Q: The target is a lipoate-protein ligase from Thermoprotei: MLRKFVFKAKKGLIRVKVDANGTIHEIQITGDFFIYPEEALPLLEKKLIGTPYEKEEVKRAISSFVRENNVQMPFVTEEDFVRAIMGES
The starting binder is a nanobody: QWQLVESGGGLVQAGGSLRLSCTASGFTLSDRPTGWYRQTAGNEREWVAFINTAGDTEYADSVKGRFTISRDNAKNTVYLQMNSLKPEDTAVYYCAAKALEDDRLRGYFYYWGQGTPVTVSS
Where do they meet?

A: The nanobody covers target Asp32 to Tyr36 and nearby Pro74 and Phe75, with CDR2 reaching target Lys11 and CDR3 the helix bearing Leu41, Pro42 and Glu45. Numbering runs sequentially along each chain, without an antibody scheme. All structures and outcomes here are model predictions, not measurements.

Q: The start is our reference until a variant beats it. What does the binder edit D56K do?

A: Asp56, in CDR2, rests against target Lys11. The prediction is essentially unchanged, so the reference stays. Lys56 only grazes the target, suggesting that charge alone matters little here.

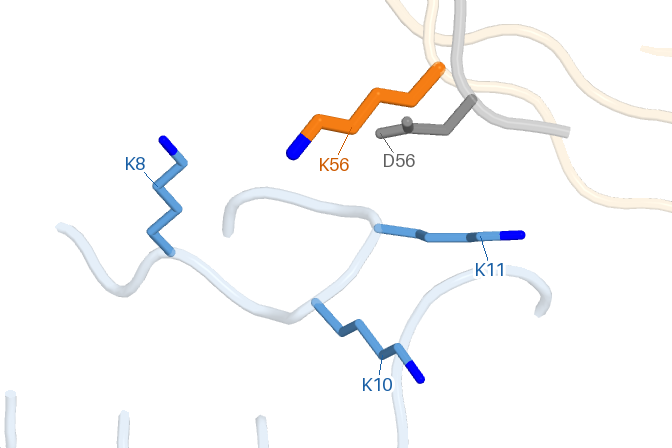
D56K near target Lys8, Lys10 and Lys11, with the old side chain gray, the new orange and target residues blue. Throughout, dashed lines are the polar contacts of just the one model drawn; the text counts only contacts that most of the models share.

Q: And F50G/N52R/R106F?

A: In CDR2, Phe50 covers target Phe34, Pro74 and Phe75, while Asn52 meets target Lys11, Asp32 and Phe75. Arg106 in CDR3 hardly makes contact. This is a predicted loss. Arg52 forms a salt bridge with target Asp32, but Gly50 gives up the aromatic packing and Phe106 finds no partner. No single edit can be blamed.

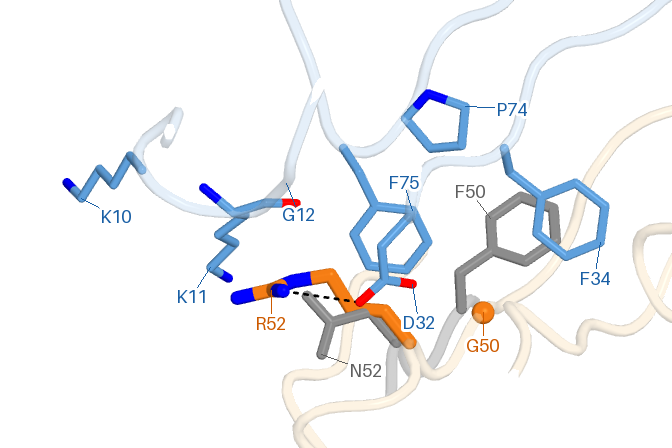
N52R and F50G with target Lys11, Asp32, Phe34 and Phe75.

Q: What about R106G/Y108H?

A: Arg106 brushes target Thr30 and Glu45; Tyr108, also in CDR3, lies on the target helix and hydrogen-bonds to its Glu45. Binding is about as likely as before, by the model. Neither new residue keeps a steady contact, but binder Arg104 pairs with target Glu45, perhaps compensating.

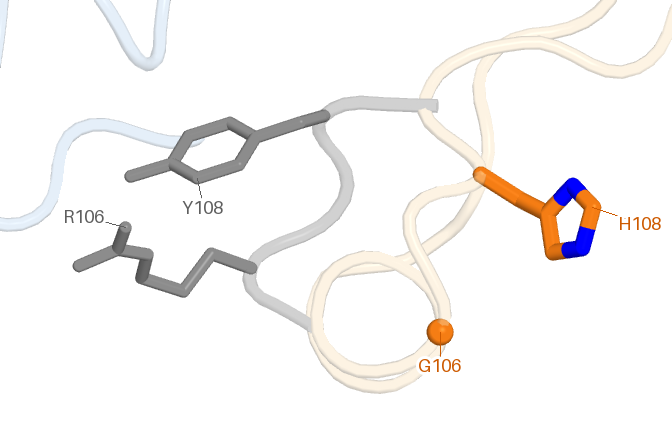
Y108H and R106G, with the old binder laid onto the new pose.

Q: How does E58D/Y108H fare?

A: Glu58 in CDR2 forms a salt bridge with target Lys11 and touches its Phe75; Tyr108 lies on the helix. The pair brings a predicted gain and becomes the reference. Asp58 keeps both contacts, while His108 only skims target Glu38. A shorter acid may hold the bridge with less flexibility, though that edit is not isolated.

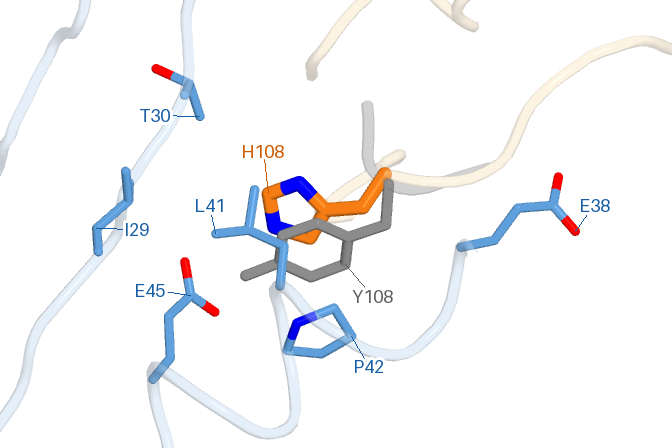
Y108H near target Glu38, Leu41, Pro42 and Glu45.

Q: What happens with T34M/D58A/F109K?

A: Binder Thr34 in CDR1 and Phe109 in CDR3 graze target Phe34 and Glu38 respectively, and Asp58 pairs with target Lys11. The variant is less likely to bind, by the model. Met34 stays marginal and Lys109 reaches target Pro42. Ala58 cannot form the salt bridge, and binder Thr57 loses its backbone bond to the same lysine, which may explain the loss.

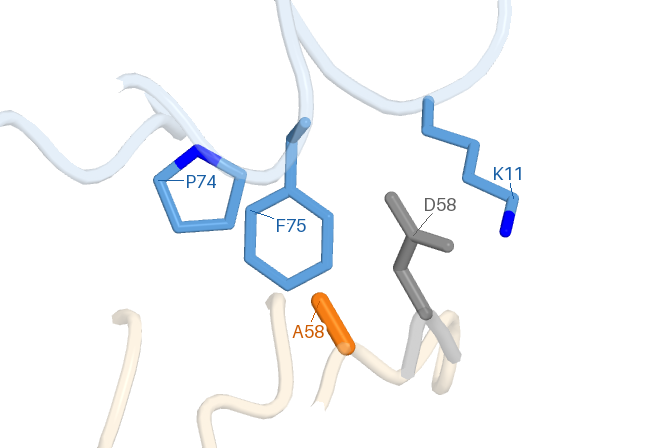
D58A with target Lys11, Pro74 and Phe75.

Q: And P33Q/N52Y/D56F?

A: Pro33 in CDR1 sits on target Asp32, Phe33 and Phe34. Asn52 bonds to the backbone of target Lys11, which Asp56 now only brushes. A large predicted loss follows. The model cannot place the binder reliably, so crowding by the larger side chains is only a guess.

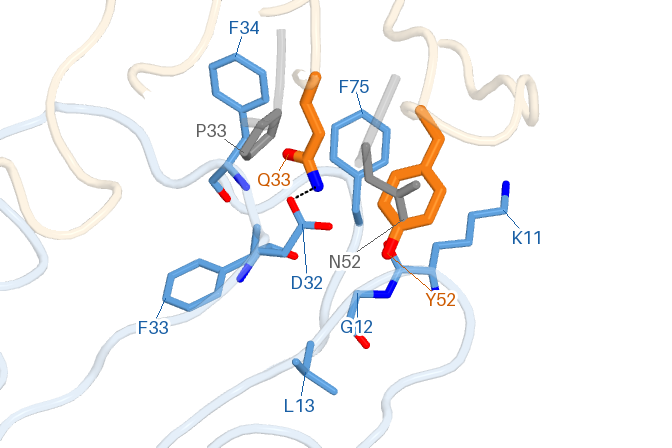
P33Q and N52Y near target Lys11, Asp32, Phe34 and Phe75.

Q: What does D56N/H108Y/Y110I do?

A: Asp56 and His108 are at the fringe, while Tyr110 in CDR3 lies against target Phe34, Ile35 and Glu38. This predicted gain becomes the reference. Asn56 hydrogen-bonds to the backbone of target Lys11, Tyr108 meets target Glu38, and Ile110 fits against target Phe34, Tyr36 and Glu38. Binder Asn52 and Ala54 also gain bonds to target Asp32, so a better-connected CDR2 may contribute.

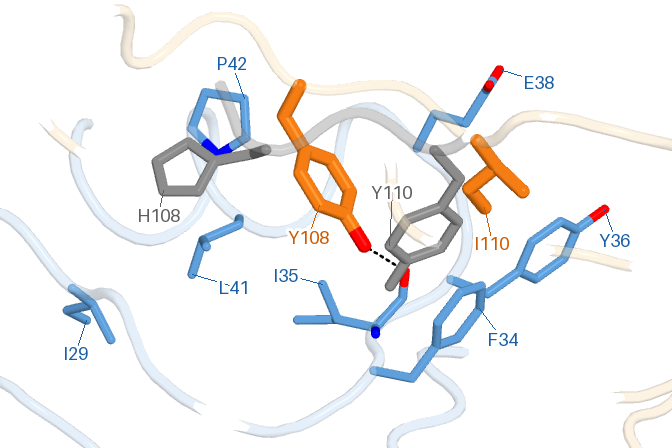
Y110I and H108Y with target Phe34, Tyr36 and Glu38.

Q: What about N56D alone?

A: Asn56 holds the backbone of target Lys11. With the edit, binding is far less likely, by the model. Asp56 still touches the lysine but loses the hydrogen bond, and the new bonds from binder Asn52 and Ala54 to target Asp32 vanish. Asn56 therefore matters here, probably because its amide can donate a hydrogen bond where a carboxylate cannot.

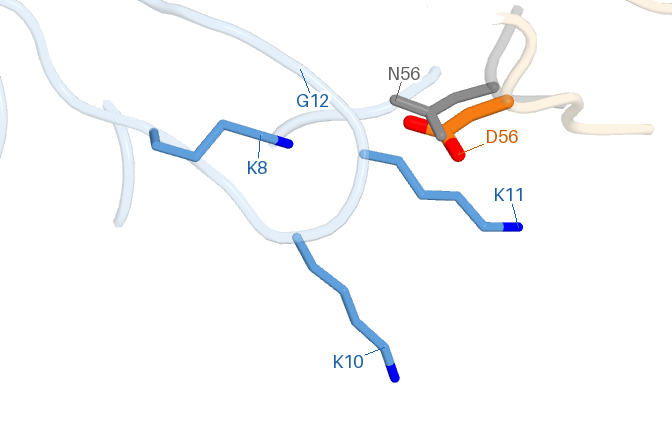
N56D near target Lys10, Lys11 and Gly12.

Q: And F50G alone?

A: Phe50 covers target Phe34, Pro74 and Phe75. The variant is more likely to bind, by the model, and becomes the reference. Gly50 hardly touches the target, but binder framework Trp47 now reaches target Phe34 and Phe75, and binder Arg45 meets target Tyr36. Removing the ring may let tryptophan take over the patch. The earlier loss involving Gly50 presumably reflects its companion edits or a different background.

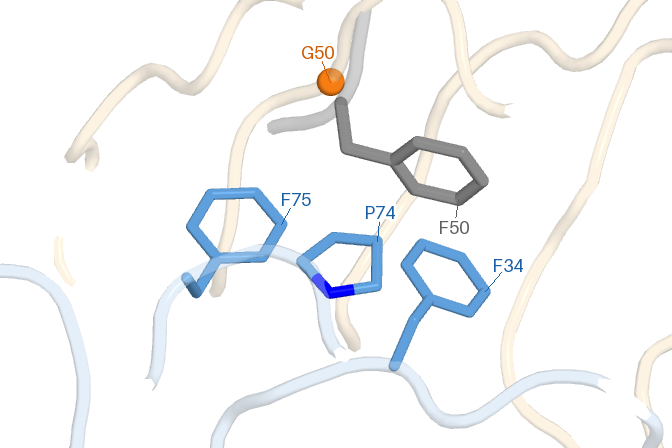
F50G with target Phe34, Pro74 and Phe75.

Q: How about G50W/Y108W/I110M?

A: Gly50 skims target Phe75, Tyr108 is back on the helix, and Ile110 touches target Phe34 and Glu38, bonding to the latter through its own backbone. The predicted loss is large. Trp50 covers the aromatic patch, Trp108 meets target Thr30 and Leu41, and Met110 keeps only target Phe34. Binder Pro33 loses packing too, so added bulk may disturb the fit.

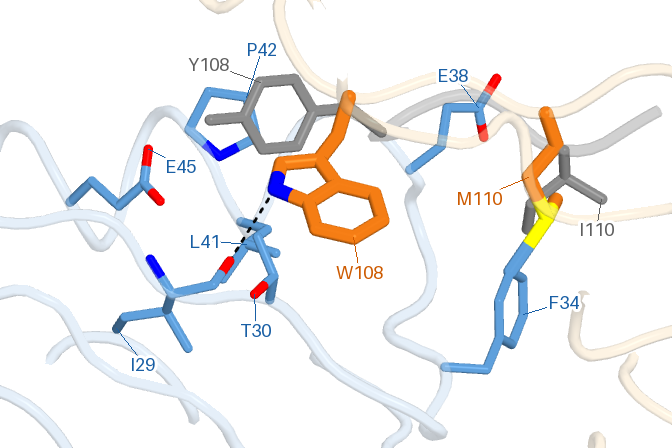
Y108W and I110M near target Thr30, Phe34, Glu38 and Leu41.

Q: What comes of L105Q/R106A/I110R?

A: In CDR3, Leu105 has no regular partner, Arg106 brushes target Gln28, and Ile110 sits on target Phe34 and Glu38. The model makes this variant much less likely to bind. None of the new residues holds the target, and binder Trp47 loses both target phenylalanines. Putting charge at hydrophobic position 110 is a plausible cause.

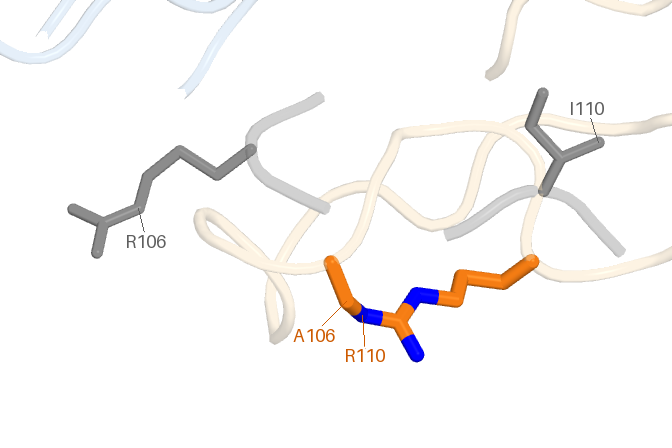
I110R and R106A, with the old binder laid onto the new pose.

Q: And I51R/Y108P/F109S?

A: Ile51 in CDR2 grazes target Phe75, Tyr108 lies on the helix, and Phe109 grazes target Glu38. The prediction holds about level, leaving the reference in place. Arg51 stays peripheral and Pro108 leaves the helix, while Ser109 bonds to the backbone of target Glu38, possibly offsetting that.

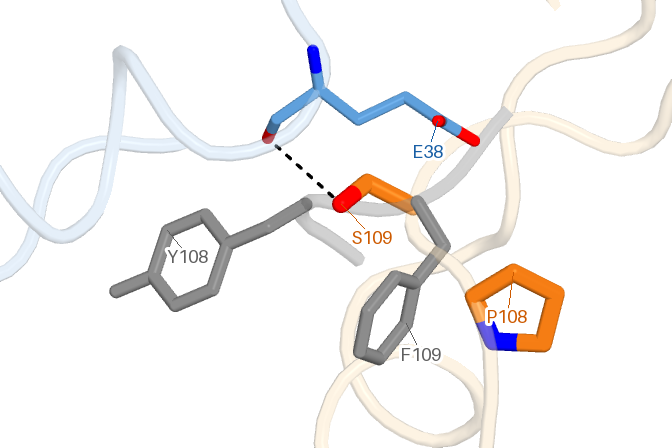
Y108P and F109S near target Glu38, with the old binder laid onto the new pose.

Q: What about N52H/D58L/L105Q?

A: Asn52 bonds to target Lys11 and Asp32, Asp58 pairs with that lysine, and Leu105 is free. The result is a large predicted loss. His52 keeps some bonds and Gln105 stays free, but Leu58 cannot form the salt bridge. Binder Ala54 and Asn56 lose their hydrogen bonds too, suggesting a disrupted CDR2 network.

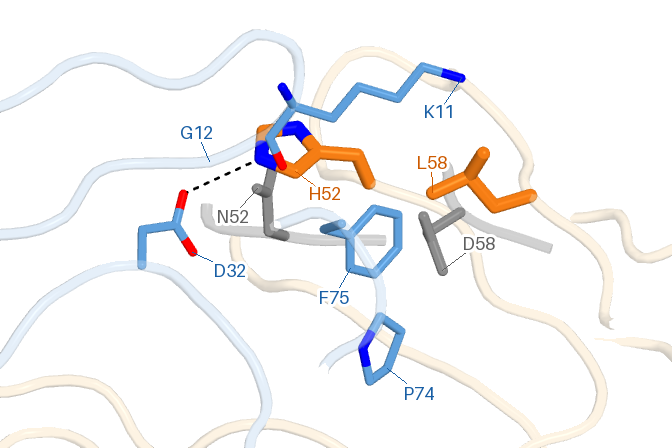
N52H and D58L with target Lys11, Asp32 and Phe75.

Q: What does N52T do?

A: Asn52 bonds to the backbone of target Lys11 and to both backbone and side chain of target Asp32. Binding becomes less likely, by the model. Thr52 still touches target Asp32 and Phe75 but makes none of those bonds, probably because it lacks the amide's reach.

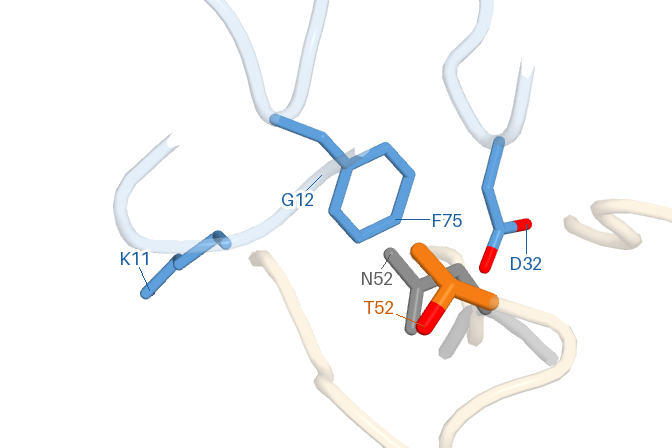
N52T with target Lys11, Gly12, Asp32 and Phe75.

Q: And T57L/Y108N?

A: Thr57 in CDR2 bonds through its backbone to target Lys11, and Tyr108 rests on the helix. Together the edits give a large predicted loss. No dependable pose emerges, so contacts cannot explain it.

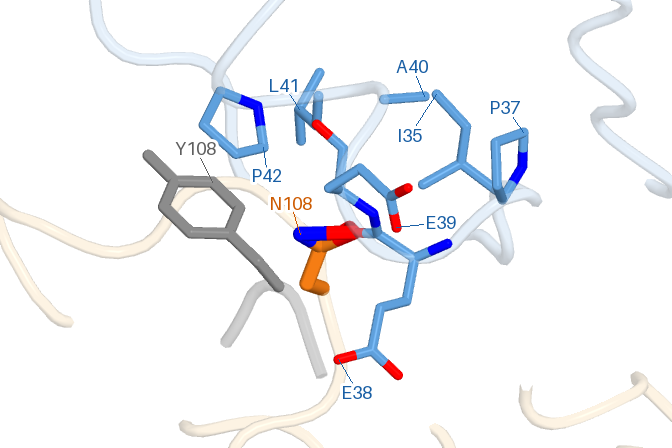
Y108N near target Ile35, Glu38, Leu41 and Pro42.

Q: How does P33F/Y108F/I110K fare?

A: Pro33 sits on target Asp32 to Phe34, Tyr108 on the helix, and Ile110 on target Phe34 and Glu38. The variant is far less likely to bind, by the model. The pose shifts: binder Phe33 meets target Phe34 and Phe75, Phe108 moves to target Glu38 and Glu39, and Lys110 disengages. Framework bonds to target Gln72 also break. Bulk at 33 or charge at 110 could be responsible.

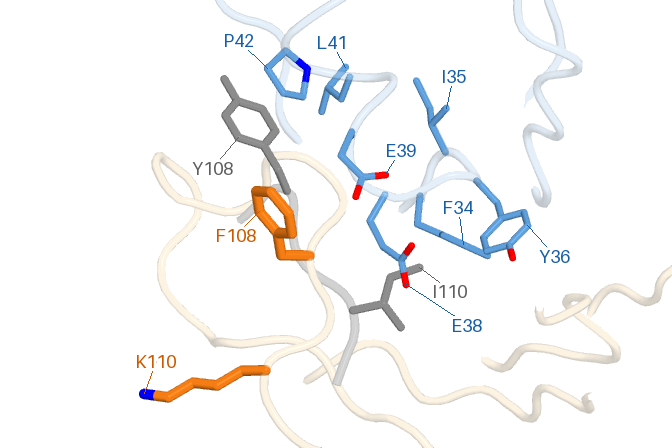
Y108F and I110K near target Phe34, Glu38 and Glu39.

Q: What about A54G/L105R/Y108N?

A: Ala54 in CDR2 bonds through its backbone to target Asp32, Leu105 is free, and Tyr108 lies on the helix. There is no appreciable predicted change, and the reference stays. Gly54 keeps the bond, Arg105 stays free, and Asn108 bonds to the backbone of target Ile35 and Glu38. This tolerance points toward T57L in the earlier loss, without proving it.

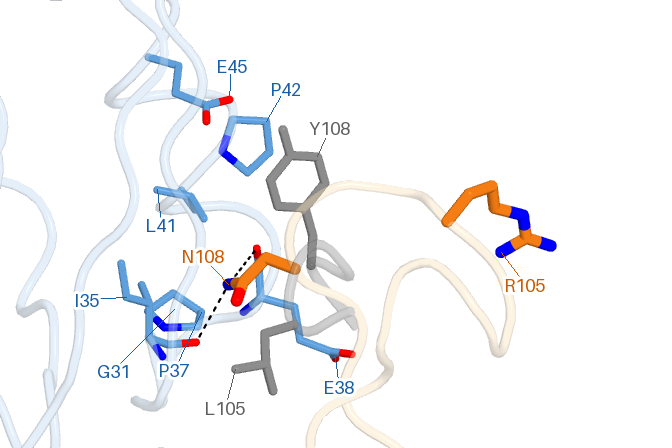
Y108N and L105R with target Ile35, Glu38 and Leu41.

Q: Which design comes out best overall?

A: The one carrying F50G/D56N/E58D/Y110I, a large predicted gain over the start: QWQLVESGGGLVQAGGSLRLSCTASGFTLSDRPTGWYRQTAGNEREWVAGINTAGNTDYADSVKGRFTISRDNAKNTVYLQMNSLKPEDTAVYYCAAKALEDDRLRGYFIYWGQGTPVTVSS

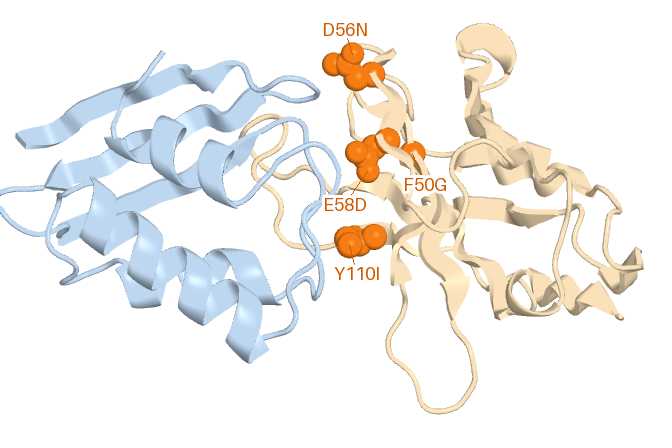
The final complex, with the target pale blue, the binder pale orange and side chains that differ from the start as orange spheres.

Q: What does this target want from a binder?

A: The predictions favor a precise polar fit around target Lys11 and Asp32. Single edits support asparagine at binder positions 52 and 56, and combined edits suggest a short acid at 58 for the salt bridge.

They also favor close hydrophobic packing around target Phe34, Tyr36, Pro74 and Phe75, supplied by binder Pro33, Tyr37, Trp47, Ile110 and Trp112, with Gly50 apparently making room for Trp47. Binder Thr53 and Lys98 add hydrogen bonds, though no variant tests them. Positions 105, 106 and 108 appear more forgiving.

The predictions disfavor Asp56 and Thr52 in the binder. Less certainly, because those edits come in groups, they also disfavor enlarging Pro33, replacing Thr57, removing the acid at 58 and placing a positive charge at 110.